A binder for this site on an ATP-cone domain protein from Methanococcales had to cover a largely helical surface where methionine and isoleucine lie among threonines, glutamines and charged residues. Burying the nonpolar groups can pay, but polar neighbours stripped of water need new partners.

Target sequence: MDEVLAKVYITKSDGSREKFDFEIIKESLRNAGADEELVEEVIKRIENRIHDEITTQELKMMITTVLRRLNRDVAQKYIMNHS

Starting minibinder, 94 residues: MLYLLKMEVWRFNKKDNPRMLLDILVIVTIEEAIEKAKEGVKNFKKAKEFIEEIDKTLEKAKDNGGAFLLYGELNIDENGEEYDLLAVIKVEKQ

The binder met the target mainly through three strands and a loop. Each mutant was made from, and compared with, the best design so far, called the parent. All structures and binding effects were computed, and only experiment could confirm them.

## Mutant 1: Pro18→Ser/Gly72→Asp

The binder's loop residue Pro18 rested on target Glu58 and Met62, while Gly72, in strand 3, made a backbone hydrogen bond to target Arg68. The predicted binding outlook for Pro18→Ser/Gly72→Asp was strongly negative. No reliable complex emerged. Serine may have loosened the loop, or aspartate crowded a space suited to glycine.

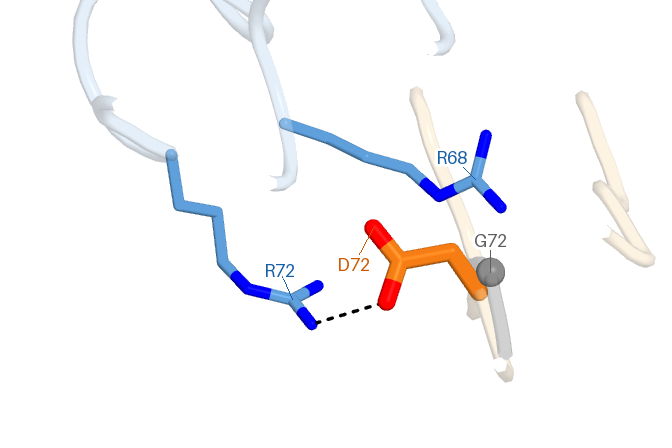
Gly72→Asp near target Arg68 and Arg72, with the old residue gray, the new one orange and target residues blue. Throughout, dashed lines are the polar contacts of just the one model drawn; a bond that most other predictions lack is treated as absent in the text.

## Mutant 2: Trp10→Leu/Phe12→Leu

In binder strand 1, Trp10 lay against target Gln57, Glu58 and Met61, and Phe12 against target Met61, Met62 and Thr65. With leucine at both positions, the design ended up a far weaker predicted binder. Its placement became uncertain, perhaps because two leucines could not cover what the rings had.

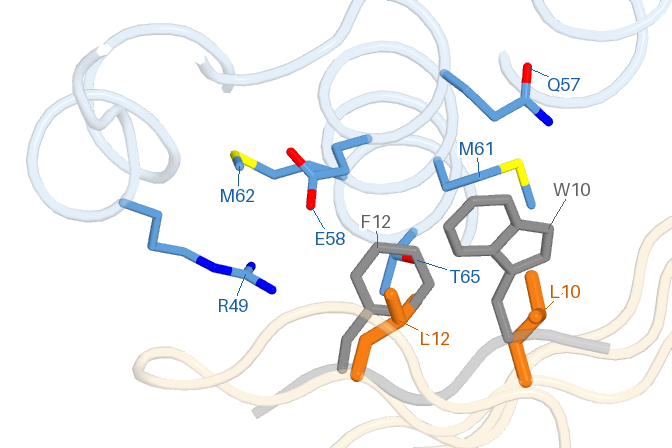
Trp10→Leu/Phe12→Leu with target Arg49, Gln57, Glu58, Met61, Met62 and Thr65.

## Mutant 3: Phe68→Ala

Phe68, in binder strand 3, covered target Ile79, Met80 and Ser83. Compared with the parent, Phe68→Ala produced looser predicted binding. The mutant had no dependable docked position, and a methyl group was probably too small for this largely nonpolar patch.

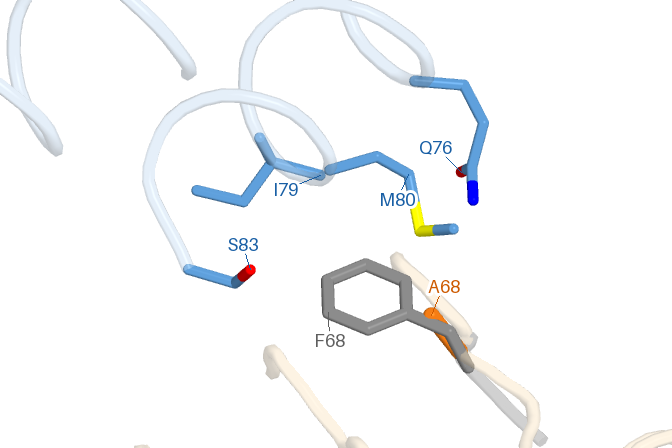
Phe68→Ala beside target Gln76, Ile79, Met80 and Ser83.

## Mutant 4: Asp84→Leu

Asp84, in binder strand 4, touched target Thr65 and formed a salt bridge with target Arg69. Asp84→Leu was computed to disfavor binding strongly. No convincing complex remained, plausibly because leucine offered the arginine neither charge nor hydrogen bonds.

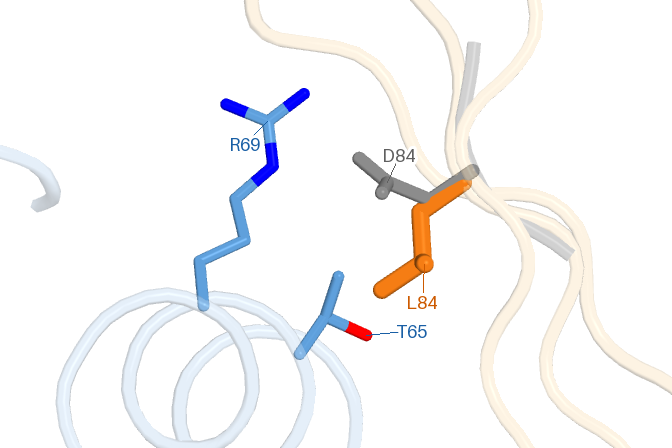
Asp84→Leu, overlaid on the parent's pose, with target Thr65 and Arg69.

## Mutant 5: Lys14→Ile/Asp84→Gln

Lys14, in the binder loop, only grazed target Arg49, whereas Asp84 paired with target Arg69. For Lys14→Ile/Asp84→Gln, the modelled outlook was much poorer. The binding geometry was unresolved. Loss of the carboxylate was a likely cause, though this pair could not isolate it.

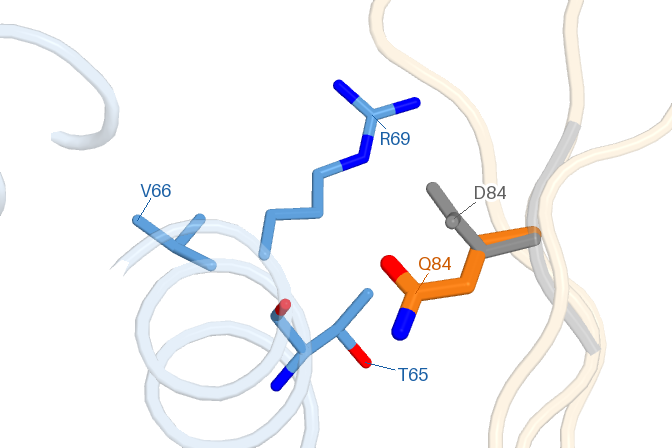
Asp84→Gln, overlaid on the parent's pose, with target Thr65, Val66 and Arg69.

## Mutant 6: Lys15→Glu/Asn17→Glu

In the same loop, Lys15 made a backbone hydrogen bond to target His51, and Asn17 leaned on target Ile54. Swapping in two glutamates gave a weaker predicted binder. Glu15 held no stable contact, Glu17 sat near target Glu58, and binder Pro18 lost its packing. Repulsion between like charges may have displaced the loop.

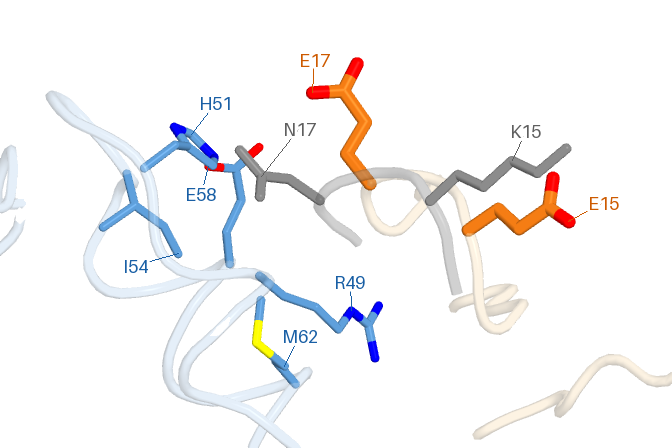
Lys15→Glu/Asn17→Glu with target Arg49, His51, Ile54, Glu58 and Met62.

## Mutant 7: Phe12→Thr/Asn13→Ala

Binder Phe12 contacted target Met61, Met62 and Thr65, and the adjacent loop residue Asn13 made a backbone hydrogen bond to target Arg49. Relative to the parent, Phe12→Thr/Asn13→Ala produced far tighter predicted binding, and both replacements were carried forward. Thr12 nestled against target Thr65 and hydrogen-bonded to it, while Ala13 scarcely reached Arg49. Threonine suits strands and may have matched its polar partner better, but the credit could not be divided.

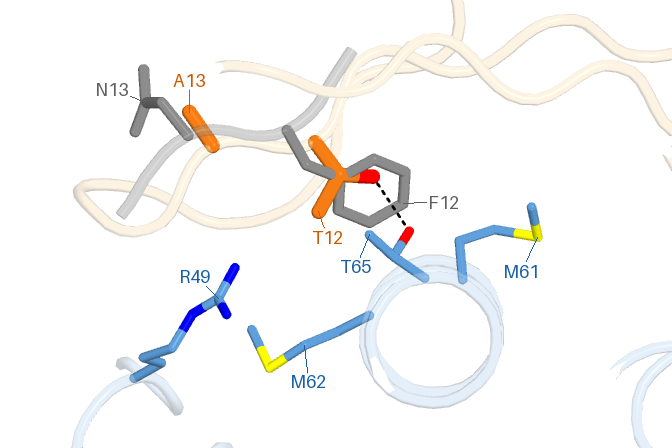
Phe12→Thr/Asn13→Ala with target Arg49, Met61, Met62 and Thr65.

## Mutant 8: Tyr71→Leu

Tyr71, in binder strand 3, made only glancing contact with target Arg68. Tyr71→Leu was predicted to favor binding, and this mutant became the parent. Leucine touched Arg68 just as lightly, and binder Lys46 now lay near the like-charged target Arg72. These contacts did not explain the gain.

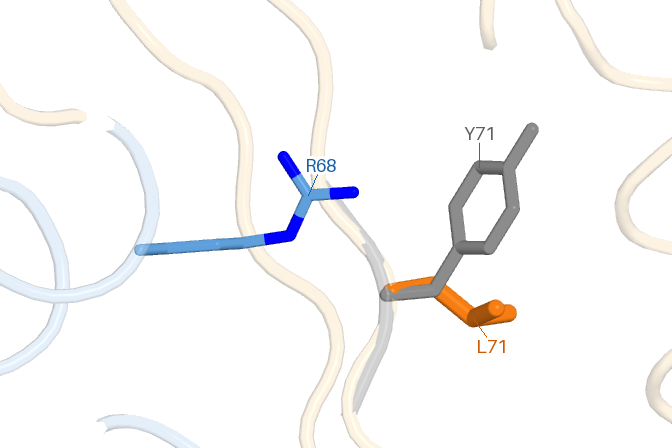
Tyr71→Leu beside target Arg68.

## Mutant 9: Thr12→Pro/Ala13→Asn

Binder Thr12 hydrogen-bonded to target Thr65, and Ala13 brushed target Arg49. The computed outlook for Thr12→Pro/Ala13→Asn was strongly unfavorable. Asn13 regained its backbone bond to Arg49, but Pro12 merely pressed against Thr65. Lacking both a hydroxyl and a backbone NH, proline probably cost a useful bond and disturbed the strand.

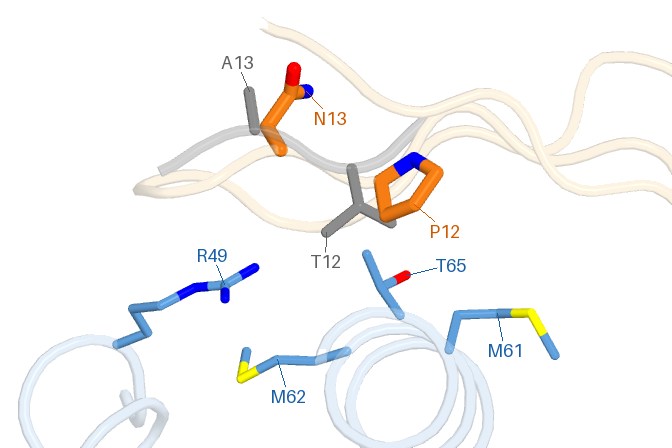
Thr12→Pro/Ala13→Asn with target Arg49, Met61, Met62 and Thr65.

## Mutant 10: Lys14→Glu/Leu70→Asn

Binder Lys14 skimmed target Arg49, while Leu70, in strand 3, sat against target Thr64, Arg68 and Ala75. With Lys14→Glu/Leu70→Asn, the binder came out weaker in the prediction. Glu14 gained contacts, including a salt bridge to target Arg45, but Asn70 packed only against target Ile79. Losing leucine's nonpolar surface may have outweighed the additions.

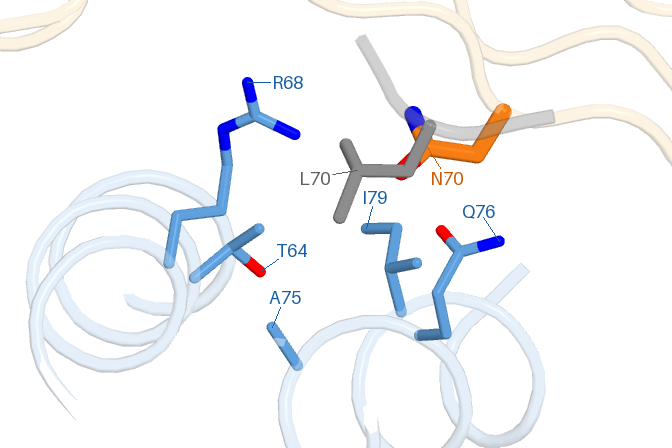
Leu70→Asn among target Thr64, Arg68, Ala75, Gln76 and Ile79.

## Mutant 11: Ala13→Ser/Asn17→Pro

In the binder loop, Ala13 hardly met target Arg49, and Asn17 lay on target His51 and Ile54. Ala13→Ser/Asn17→Pro produced tighter modelled binding than the parent, and both were kept. Ser13 made a backbone hydrogen bond to Arg49, and Pro17 grazed target Glu58. Farther away, binder Glu53 gained a salt bridge to target Arg72, and Leu70 gained backbone bonds to target Arg72 and Gln76. Proline may have stiffened the loop and improved the overall seating, although neither replacement was tested alone.

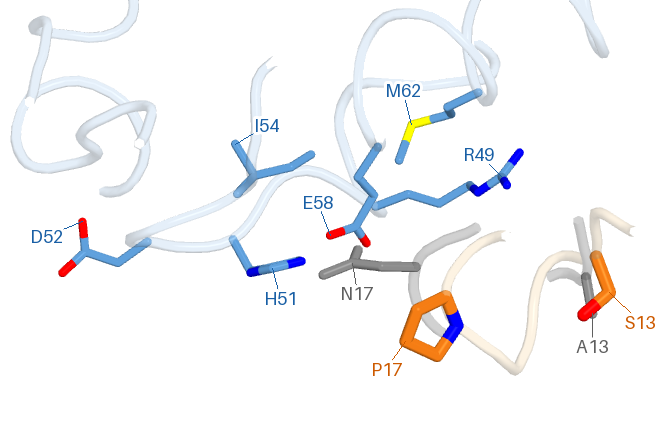
Ala13→Ser/Asn17→Pro with target Arg49, His51, Asp52, Ile54, Glu58 and Met62.

## Mutant 12: Leu74→Glu

Leu74, in binder strand 3, lay at the fringe of target Arg68 and Arg69. Leu74→Glu had an essentially neutral influence on predicted binding and was not retained. Glutamate formed salt bridges with both arginines, but these perhaps only repaid the cost of shedding water.

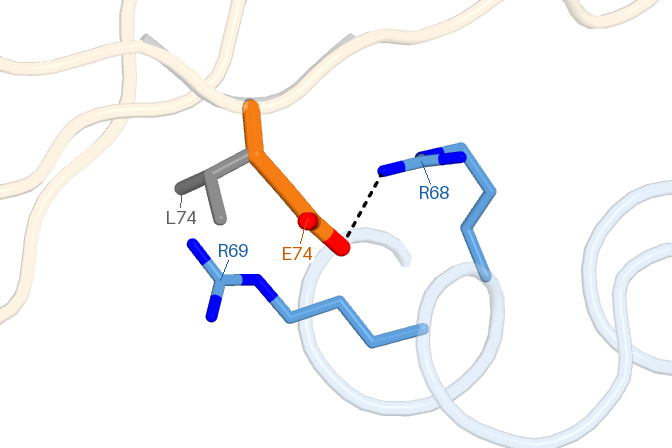
Leu74→Glu beside target Arg68 and Arg69.

## Mutant 13: Trp10→Leu/Leu70→Phe

Binder Trp10 now covered target Gln57 and Met61, and Leu70 fitted among target Thr64, Arg68, Ala75, Gln76 and Ile79. The predicted outlook for Trp10→Leu/Leu70→Phe was sharply negative. No trustworthy arrangement was found. Leucine may have been too small at position 10, or phenylalanine too bulky at 70.

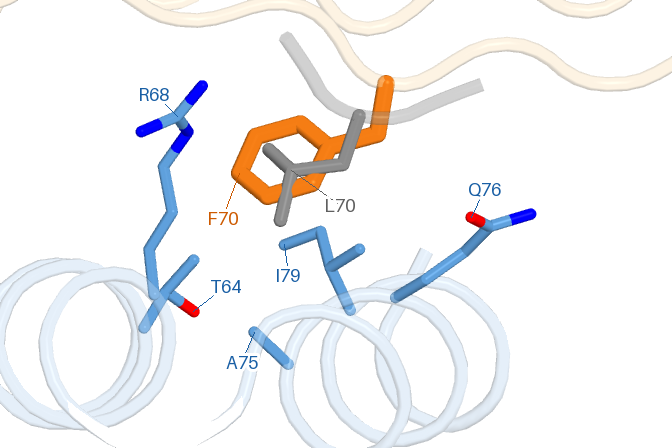
Leu70→Phe among target Thr64, Arg68, Ala75, Gln76 and Ile79.

## Mutant 14: Glu53→Met/Glu82→Lys

The binder's Glu53, in helix 2, and Glu82, in strand 4, formed salt bridges with target Arg72 and Arg69, respectively. Introducing Glu53→Met/Glu82→Lys left a much weaker predicted binder. It could not be placed with confidence, probably because one charge had been removed and another reversed opposite a positive surface.

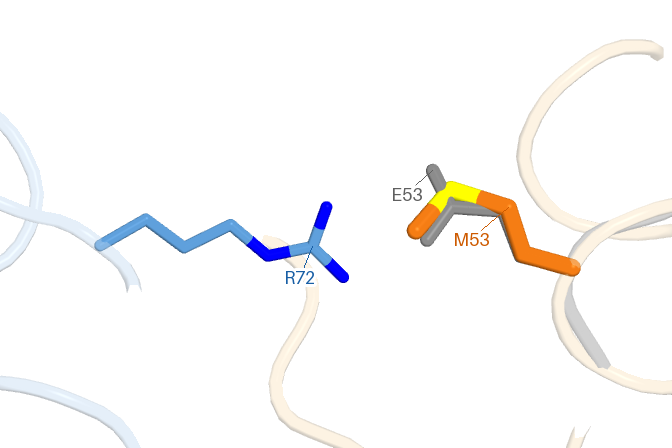
Glu53→Met, overlaid on the parent's pose, with target Arg72.

## Mutant 15: Leu70→Lys

Besides its side-chain packing, binder Leu70 made backbone hydrogen bonds to target Arg72 and Gln76. Against the parent, Leu70→Lys produced far looser computed binding. No settled complex resulted. A positive charge was presumably costly to bury so near the target's arginines.

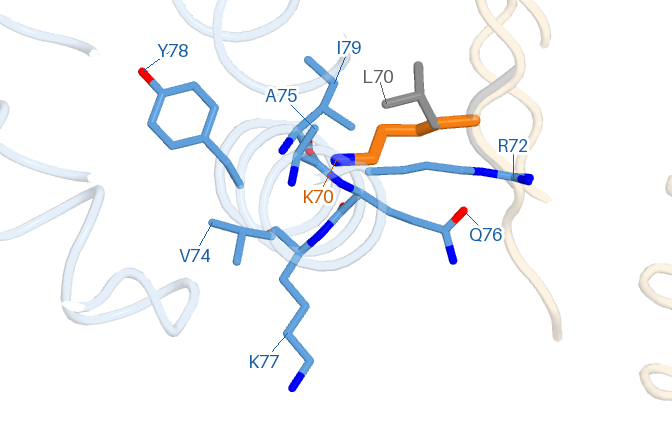
Leu70→Lys, overlaid on the parent's pose, with target residues including Arg72, Ala75, Gln76 and Ile79.

## Mutant 16: Glu53→Tyr/Leu71→Lys

Binder Glu53 paired with target Arg72, while Leu71 lightly touched target Arg68 and Arg72. Glu53→Tyr/Leu71→Lys was predicted to disfavor binding. Tyr53 found no lasting partner, and Lys71 only brushed Arg68. The binder also lost Leu70's backbone bond to Arg72 and Asp84's salt bridge to Arg68. A more positive binder face again seemed ill suited to these arginines.

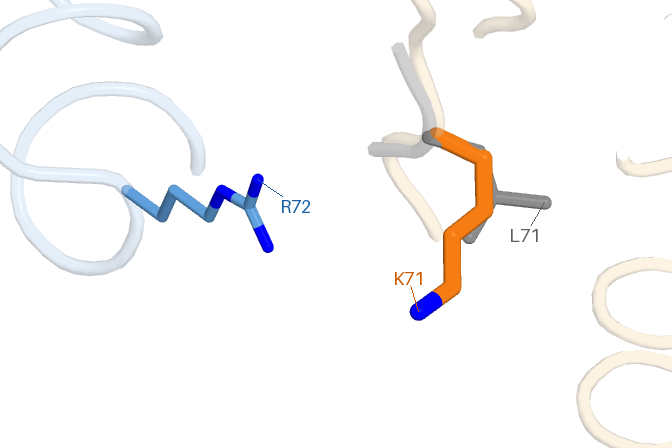
Leu71→Lys beside target Arg72.

## Mutant 17: Pro18→Ser/Gly72→Leu

Binder Pro18 now rested on target Glu58 and Met61, and Gly72 kept its backbone bond to target Arg68. The modelled outlook for Pro18→Ser/Gly72→Leu was much worse. No credible docking emerged. Position 72 may have had little room for a side chain, but both mutants there also carried Pro18→Ser, which could equally have been responsible.

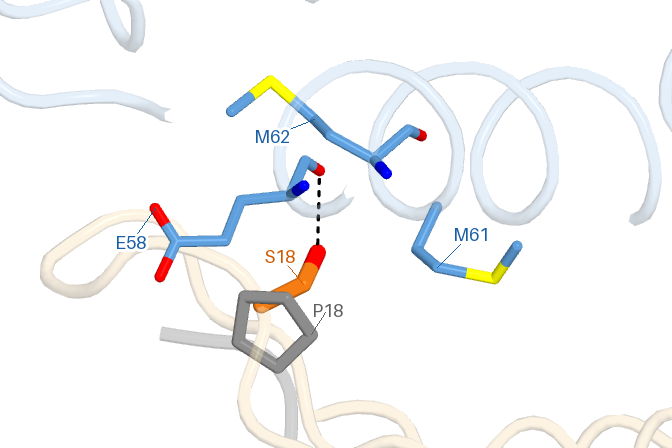
Pro18→Ser with target Glu58, Met61 and Met62.

## Mutant 18: Asp84→Gln

In this parent, Asp84 touched target Thr65 and formed salt bridges with target Arg68 and Arg69. With Asp84→Gln alone, the design ended up a far weaker predicted binder. Glutamine hydrogen-bonded to Arg68 and the backbone of Thr65, but the salt bridges disappeared, as did the one from binder Glu53 to target Arg72. Neutral hydrogen bonds apparently could not substitute for charge, although the longer side chain may also have mattered.

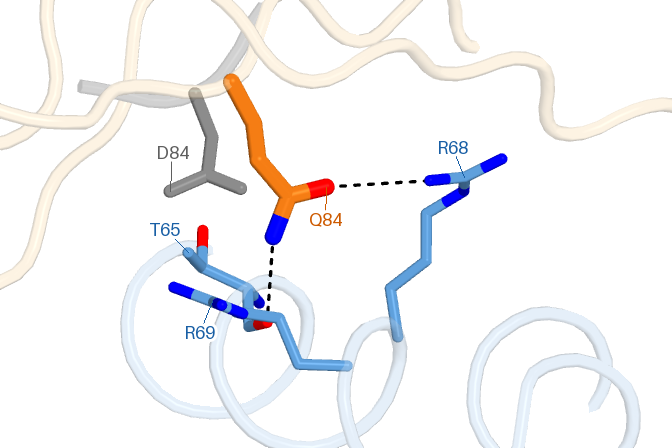
Asp84→Gln with target Thr65, Arg68 and Arg69.

## The resulting design

Mutant 11 was the best overall. It carried Phe12→Thr/Asn13→Ser/Asn17→Pro/Tyr71→Leu, had a confidently modelled interface, and was predicted to bind far better than the starting design.

Final sequence: MLYLLKMEVWRTSKKDPPRMLLDILVIVTIEEAIEKAKEGVKNFKKAKEFIEEIDKTLEKAKDNGGAFLLLGELNIDENGEEYDLLAVIKVEKQ

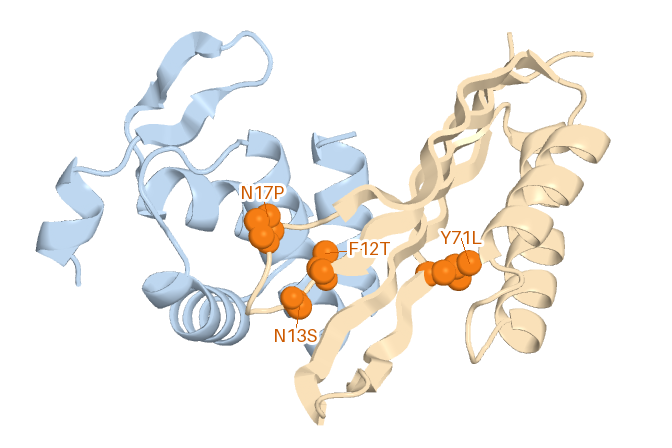
The final complex, with the target pale blue, the binder pale orange and side chains differing from the start as orange spheres.

The predictions favored a nonpolar binder face bordered by acids. Trp10 and Pro18 covered the region around target Met61, Phe68 and Val88 met target Ile79, and Leu70 packed between them. Glu53, Glu82 and especially Asp84 supplied negative charge for target Arg68, Arg69 and Arg72. The preferred designs also had a small hydrogen-bonding threonine at binder position 12, leucine at 71, glycine at 72, and serine with proline at 13 and 17, though of these only Leu71 was tested singly.

The predictions argued against shrinking the aromatics at binder positions 10 and 68, making position 70 polar or charged, removing the paired acids, or placing an acid beside target Glu58. Extra salt bridges at the rim brought no predicted gain by themselves.